# Mutating an antibody Fv against an HPr domain-containing protein

The target was an HPr domain-containing protein from Bacillota: MKTVQVYLNSIQKVNSFSHELEQFDNDFDLVSGRYIVDAKSVMGIFSLDLNEPTTLNIHATDSEMGPILEAIKPYIVSEDPK

The starting binder was an antibody Fv: VH: QVQLQESGPGLVKPSETLSLTCTVSGFSIFLLLWHWVRQAPGKGLEWLGVIPALGTPSYNTPFTSRLTISVDTSKNQFSLKLSSVTAADTAVYYCARSVQFVFDHWGQGTLVTVSS VL: EIVLTQSPDFQSVTPKEKVTITCRASQSVGDGLHWYQQKPDQSPKLLIKHISTLVSGIPSRFSGSGSGTDFTLTINSLEAEDAATYYCQQLRPDSSTFGQGTKLEIK

This is the structural model for those sequences.
């Protein structure tokens, strides 16, 4: 499992982010504090406070990780979130 | 300051369609989730449904055949239509916004009476 | 579908006493469990969010606890202004339910 910070502060970003994730059979969690939602769920995404970066948990093997990270790279926060 | 305000007719005849609009100010309706809740006089709170900006609503099961929730993003509004109303649909109707699994803003509510 | 059952439906209470209201869910709920106070002719007012987080501006005599299917709202020293109807709510991204309500009146 790998964790990155993503910033989904517009409907266009949510649409394209969700589309990118649908290409993969992996599980993805969006986490904001104690809240965990399915990152492929539009209802789940919009249940979070999207005006701030959210944590994405990527459940993938090392070999699967590269293509996933490349697909979602536009949404990843460039600052080191920890 | 985020504000939600319900509007629509306060009196609806039986068998007709109840129609309400929630106007959102101070925040874009494109984000978060938007709910309708009602309360019949002397009764408890009843959740009706939710809609995201993408316009795919989810309804409370008893209402799936009669309830339509929709969004008008150009007016920053979302709406409720409840068809084939009876006296049992007389209630105060509230709109609400949810974030982080909680309603953080409610409208003031509007009473709709179903009567001949 | 998740049913929330509150207990009691009604309670007549004396000022300064501790009051406990319970909310039982028909299946496990997550952290989206909240408590509201509603006075006559008013909109519901959020008291406690996410089981136990006191909302800003709400007196510290209110507290919430619980997990899974069993949740409790506690008023540690009842004041006359606390006479109201109380609701628990569960909220998921695509659904919500409310308990049937608990009415508190002053003796």
């Amino acid at each position: 499992m790998k964790t990155v910070q993503v910033y989904l502060n517009s409907i266009q970003k949510v649409n394209s982010f969700s589309h990118e994730l649908e290409q993969f059979d992996n599980d993805f969690d969006l986490v904001s504090g104690r809240y965990i939602v399915d990152a492929k769920s539009v209802m789940g995404i919009f249940s979070l406070d999207l005006n701030e970066p959210t944590t994405l948990n990527i459940h993938a093997t090392d070999s699967e990780m590269g293509p996933i990270l490349e697909a979602i790279k536009p949404y990843i926060v460039s600052e080191d979130p920890k | 300051q985020v504000q939600l305000q319900e509007s629509g007719p306060g009196l609806v005849k039986p068998s007709e369609t109840l129609s309400l609009t929630c106007t959102v100010s101070g925040f874009s309706i494109f984000l978060l989730l938007w709910h309708w809740v009602r309360q019949a006089p002397g009764k408890g709170l009843e959740w009706l449904g939710v809609i995201p900006a993408l316009g795919t609503p989810s309804y409370n099961t008893p209402f799936t055949s009669r309830l339509t929730i929709s969004v008008d993003t150009s007016k920053n509004q979302f709406s409720l239509k409840l068809s084939s109303v009876t006296a049992a649909d007389t209630a105060v109707y509230y709109c609400a916004r949810s974030v982080q699994f909680v309603f953080d803003h409610w409208g003031q509510g509007t009473l709709v009476t179903v009567s001949s | 579908e998740i049913v929330l059952t509150q207990s009691p439906d009604f309670q007549s209470v004396t000022p300064k006493e501790k009051v406990t209201i319970t909310c039982r869910a028909s299946q496990s709920v997550g952290d989206g469990l909240h408590w509201y106070q509603q006075k006559p002719d008013q909109s519901p007012k959020l008291l406690i969010k996410h089981i136990s987080t006191l909302v800003s501006g709400i007196p510290s005599r209110f507290s919430g606890s619980g997990s899974g299917t069993d949740f409790t709202l506690t008023i540690n020293s009842l004041e006359a202004e606390d006479a109201a109807t109380y609701y628990c709510q569960q909220l998921r991204p695509d659904s919500s339910t409310f308990g049937q309500g608990t009415k508190l009146e002053i003796k």

The site combined a hydrophobic patch on the target's helices (Ile11, Met43 and Phe46) with polar loops bearing Arg34 and Asp49 and a strand bearing Tyr35. The heavy chain covered most of the patch, while the light chain reached target Arg34, Tyr35 and the region around Met43.

All structures and binding effects were computational predictions, not experimental measurements. Binder residues are labelled heavy or light, and numbering is sequential along each chain.

## Heavy phenylalanine 30 to aspartate

This mutation was predicted to help binding greatly. In CDR-H1, both heavy Phe30 and its replacement lay against target Ile11, so the contacts did not explain the gain. Aspartate may have suited a partly solvated position better than an aromatic ring. The mutant became the running best.

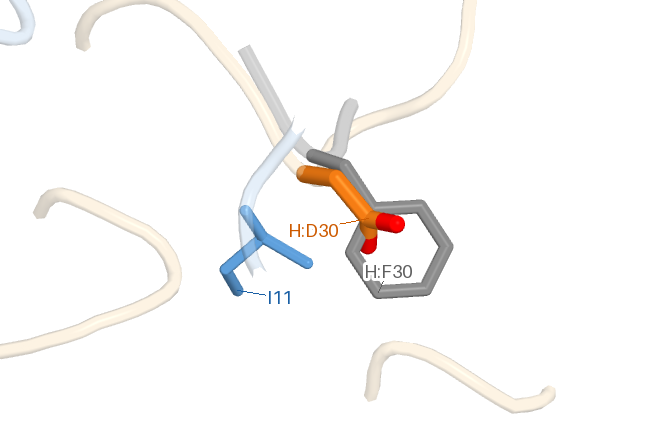
Heavy phenylalanine 30 to aspartate beside target Ile11, with the old side chain gray, the new one orange and target residues blue. These views use one predicted model apiece and draw its polar contacts as dashes; the discussion ignores those that don't recur across predictions.

## Heavy leucine 54 to asparagine

Asparagine here left predicted affinity lower. Heavy Leu54, in CDR-H2, had rested against target Ile11, Asn15 and Phe46, whereas asparagine only hydrogen-bonded to target Asn15. That bond probably could not repay the lost hydrophobic packing, and leucine was retained.

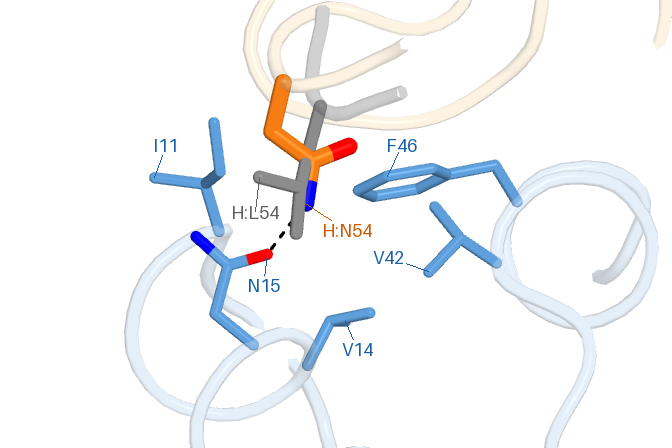
Heavy leucine 54 to asparagine, with target Ile11, Asn15 and Phe46.

## Heavy phenylalanine 27 to glutamate

With glutamate installed, the Fv was expected to bind about as well as the running best. Heavy Phe27 had only grazed target Asn51, and glutamate made no lasting contact, suggesting a peripheral position. The mutation was not carried forward.

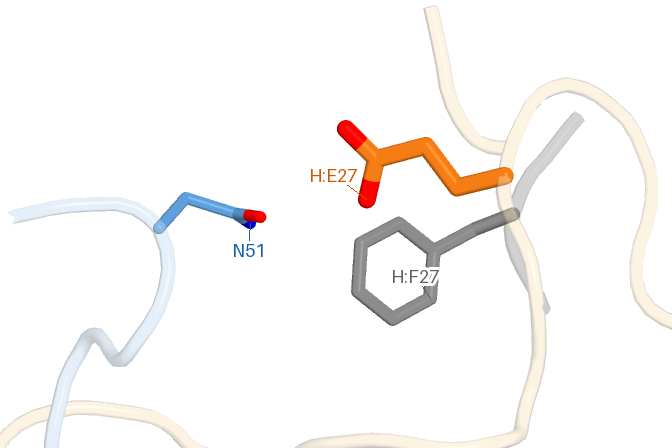
Heavy phenylalanine 27 to glutamate, with target Asn51.

## Heavy leucine 54, heavy valine 99 and light aspartate 31, each to glutamate

Together these mutations made a looser predicted partner. Heavy Glu54 touched target Val42 instead of leucine's partners, and heavy Glu99 put a negative charge beside target Asp49. Light Glu31 preserved the salt bridge to target Arg34. Elsewhere, heavy Ala53 gained target Ile11, while heavy Leu31 lost target Ser10 and Phe46. Repulsion and lost packing were both plausible causes, and the set was dropped.

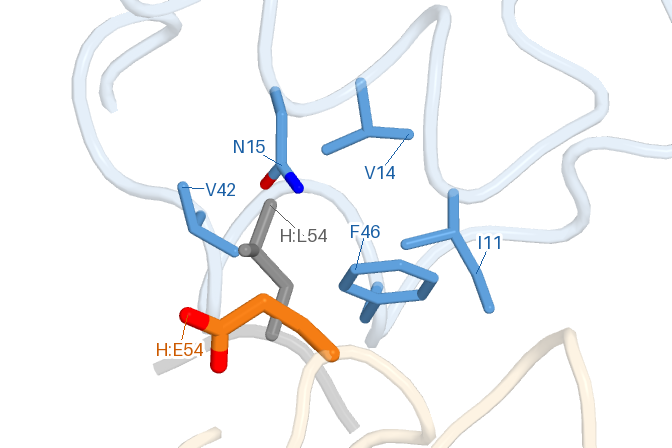
Heavy leucine 54 to glutamate, with target Ile11, Asn15, Val42 and Phe46.

## Heavy leucine 31 to isoleucine

Introducing isoleucine sharply decreased computed affinity. It kept leucine's contacts with target Ser10 and Phe46 and added target Leu50, so lost contact was no explanation. Isoleucine branches nearer the backbone and may have strained CDR-H1. Leucine stayed.

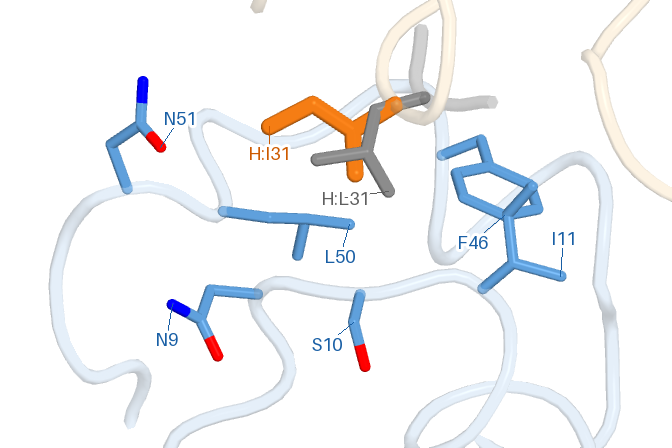
Heavy leucine 31 to isoleucine, with target Ser10, Phe46 and Leu50.

## Heavy valine 99 to glutamine

This mutant showed a loss in predicted affinity. Heavy Val99, in CDR-H3, had sat against target Asp49, but glutamine merely brushed target Ser47 and Asp49. Compact valine probably fitted better than a longer, flexible side chain, and it was retained.

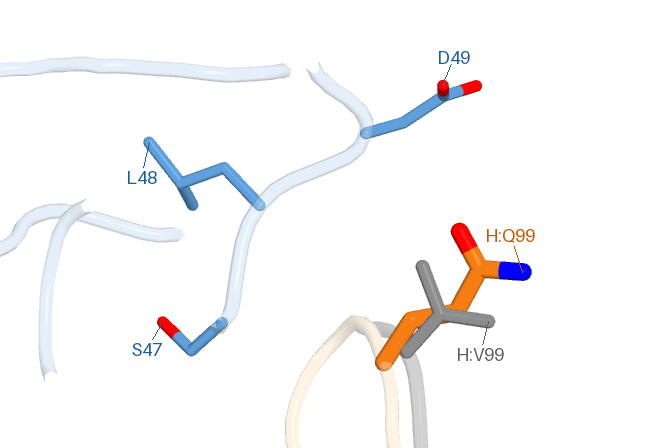
Heavy valine 99 to glutamine, with target Ser47, Leu48 and Asp49.

## Heavy proline 52 to asparagine

In the model, this mutation helped binding. Asparagine, like proline, met target Met43 and Phe46. Around it, heavy Ala53 gained target Ile11, heavy Leu31 lost target Phe46, and light Asp94 lost target Met43. CDR-H2 may have settled more favorably, although the contacts gave no clear reason. The mutant became the running best, carrying heavy Asp30 and Asn52.

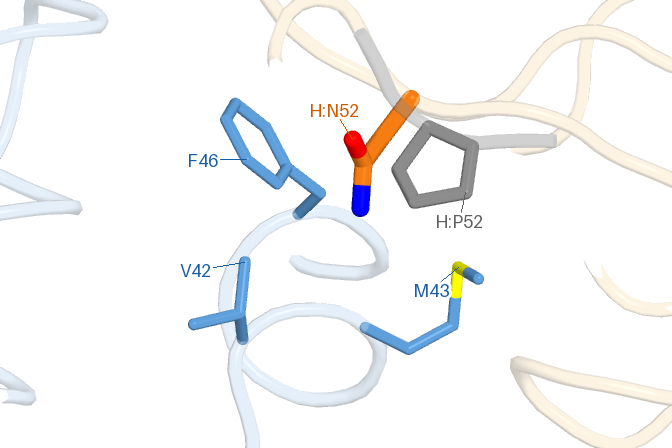
Heavy proline 52 to asparagine, with target Val42, Met43 and Phe46.

## Heavy serine 58 to alanine

Alanine left predicted affinity about where it was. Both side chains only skimmed target Met43, so the hydroxyl apparently contributed little. The running best kept serine.

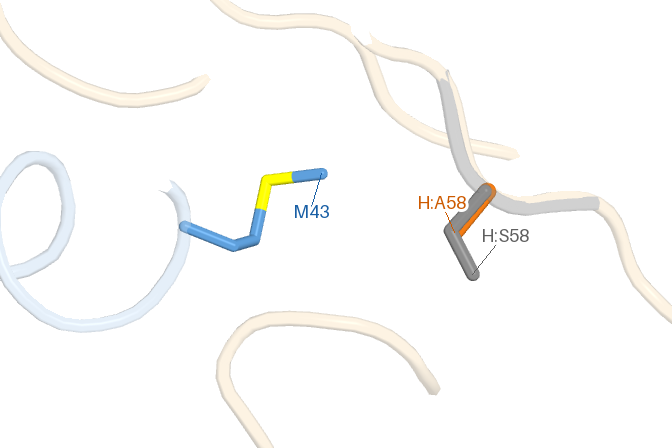
Heavy serine 58 to alanine, with target Met43.

## Heavy leucine 32 to aspartate

With aspartate in place, the Fv was modelled as an inferior binder. Leucine had lightly touched target Phe46, Leu48 and Asp49, and aspartate kept only the first. Although heavy Gln100 gained contact with target Asp49 and a backbone hydrogen bond to target Tyr35, a carboxylate near that acidic loop was probably unfavorable. The mutation was dropped.

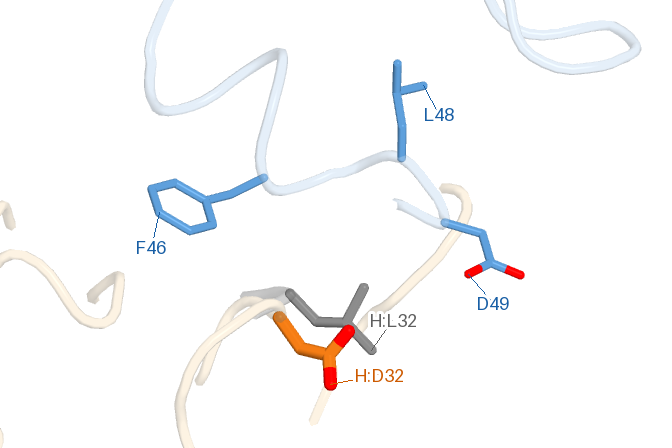
Heavy leucine 32 to aspartate, with target Phe46, Leu48 and Asp49.

## Heavy alanine 53 to valine

Valine made the Fv a looser predicted partner. It added target Phe46 to alanine's contact with target Ile11, but heavy Leu31 lost target Asn9. The branched side chain may have disturbed the neighboring loop, and alanine stayed in the running best.

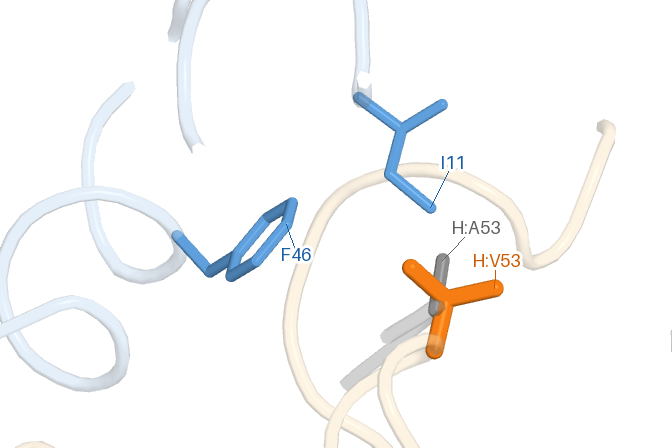
Heavy alanine 53 to valine, with target Ile11 and Phe46.

## Heavy leucine 33 to isoleucine, heavy alanine 53 to glycine and light aspartate 31 to glycine

Introducing these mutations decreased computed affinity. Heavy Ile33 retained target Met43, Phe46 and Ser47, but heavy Gly53 scarcely reached target Ile11, and light Gly31 lost the salt bridge to target Arg34. Target Phe46 gained contact with heavy Leu31 and a backbone hydrogen bond with heavy Leu32, apparently without compensating. No single mutation could be blamed, and none was kept.

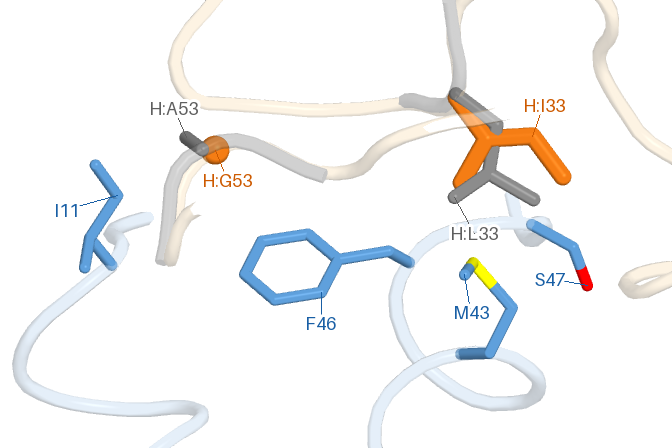
Heavy leucine 33 to isoleucine and alanine 53 to glycine, with target Ile11, Met43, Phe46 and Ser47.

## Heavy valine 50 to methionine, asparagine 52 to valine and threonine 56 to tryptophan

This mutant showed a large loss in predicted affinity. Heavy Met50 still met target Met43, but heavy Val52 kept only target Phe46, and heavy Trp56 exchanged a faint touch on target Met43 for contact with target Val42. Heavy Leu33 also lost target Met43. The combined bulk may have disrupted the fit around that methionine, and the set was dropped.

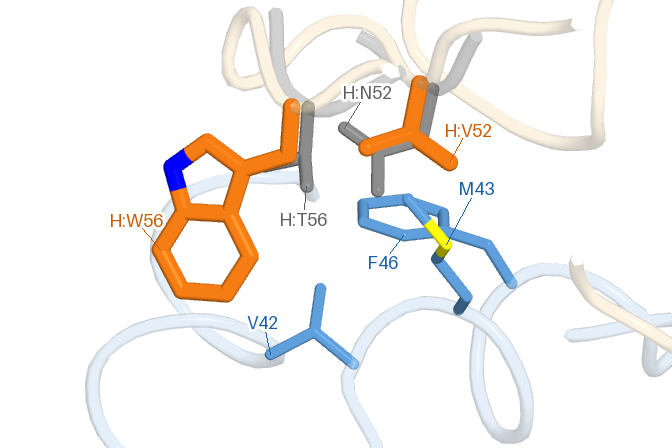
Heavy asparagine 52 to valine and threonine 56 to tryptophan, with target Val42, Met43 and Phe46.

## Heavy valine 50 to tyrosine

Tyrosine was predicted to hurt binding severely. Valine had nestled against target Met43, whereas the mutant could not be placed reliably, leaving its contacts unknown. The ring was plausibly too large for the space, and valine stayed.

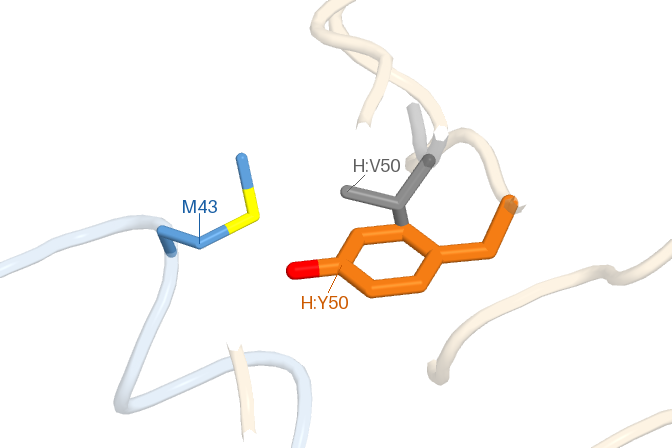
Heavy valine 50 to tyrosine, with target Met43.

## Heavy leucine 32 to tyrosine, heavy alanine 53 to proline and light isoleucine 51 to alanine

These mutations left predicted affinity higher. Heavy Tyr32 replaced leucine's glancing contacts with a hydrogen bond to target Asn51, and heavy Pro53 reached target Phe46 as well as Ile11. Light position 51 had no stable contact before or after. Heavy Leu31 gained target Leu50, while heavy Gln100 gained target Asp49 and a backbone hydrogen bond to target Tyr35.

Tyrosine's hydroxyl may have suited the polar loop, and proline may have stiffened CDR-H2 as valine could not, but neither effect was isolated. All three mutations entered the running best.

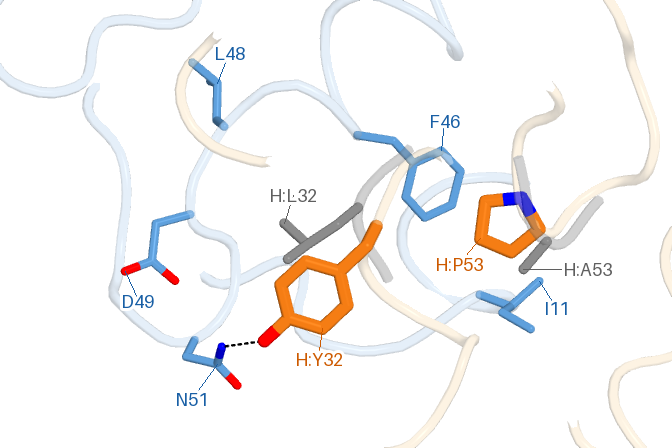
Heavy alanine 53 to proline and leucine 32 to tyrosine, with target Ile11, Phe46 and Asn51.

## Heavy leucine 33 to tryptophan, heavy leucine 54 to lysine and light aspartate 94 to glutamate

With these installed, the Fv was expected to be a far inferior binder. Heavy Leu33 had contacted target Met43, Phe46 and Ser47, heavy Leu54 had covered target Ile11, Asn15, Val42 and Phe46, and light Asp94 had grazed target Met43. No trustworthy arrangement emerged for the mutant, so bulk and charge on the hydrophobic patch were only suspected causes. The set was dropped.

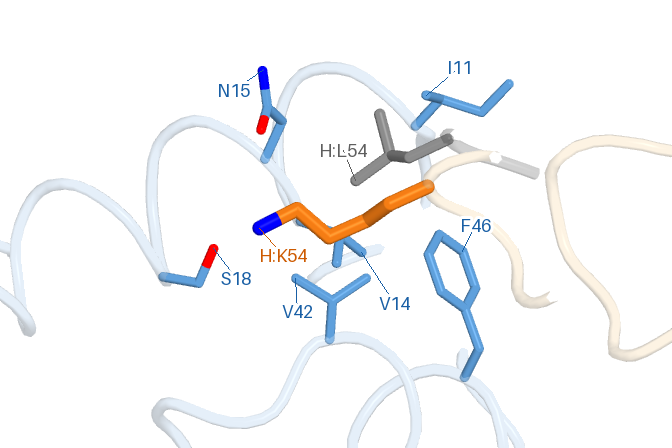
Heavy leucine 54 to lysine, laid onto the earlier design's pose, with target Ile11, Asn15, Val42 and Phe46.

## The final design and what the target favored

The best design overall was: VH: QVQLQESGPGLVKPSETLSLTCTVSGFSIDLYLWHWVRQAPGKGLEWLGVINPLGTPSYNTPFTSRLTISVDTSKNQFSLKLSSVTAADTAVYYCARSVQFVFDHWGQGTLVTVSS VL: EIVLTQSPDFQSVTPKEKVTITCRASQSVGDGLHWYQQKPDQSPKLLIKHASTLVSGIPSRFSGSGSGTDFTLTINSLEAEDAATYYCQQLRPDSSTFGQGTKLEIK

It carried heavy Asp30, Tyr32, Asn52 and Pro53 with light Ala51. Its interface was modelled with confidence, and its predicted binding was far better than that of the start.

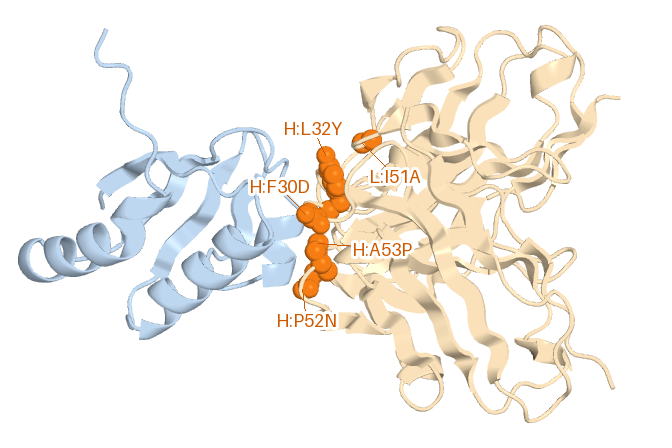
The final complex, with the target pale blue, the binder pale orange and side chains that differ from the start as orange spheres.

The predictions favored closely fitted aliphatic side chains on and beside the target's hydrophobic patch: leucines at heavy 31, 33 and 54, and valine at heavy 50. Around these, they favored aspartate at heavy 30, asparagine at heavy 52 and, as a group, heavy Tyr32, heavy Pro53 and light Ala51. The rest of the modelled interface rested on compact heavy Val99 at target Asp49, the heavy Gln100 backbone at target Ser47, aromatic heavy Phe101 and light His50 at target Tyr35, light Pro93 at target Met43, and acidic light Asp31 at target Arg34.

They disfavored bulk around target Met43, negative charge near target Asp49, polar replacements at heavy 54 and 99, and branching near the backbone at heavy 31 and 53, even where it added contacts.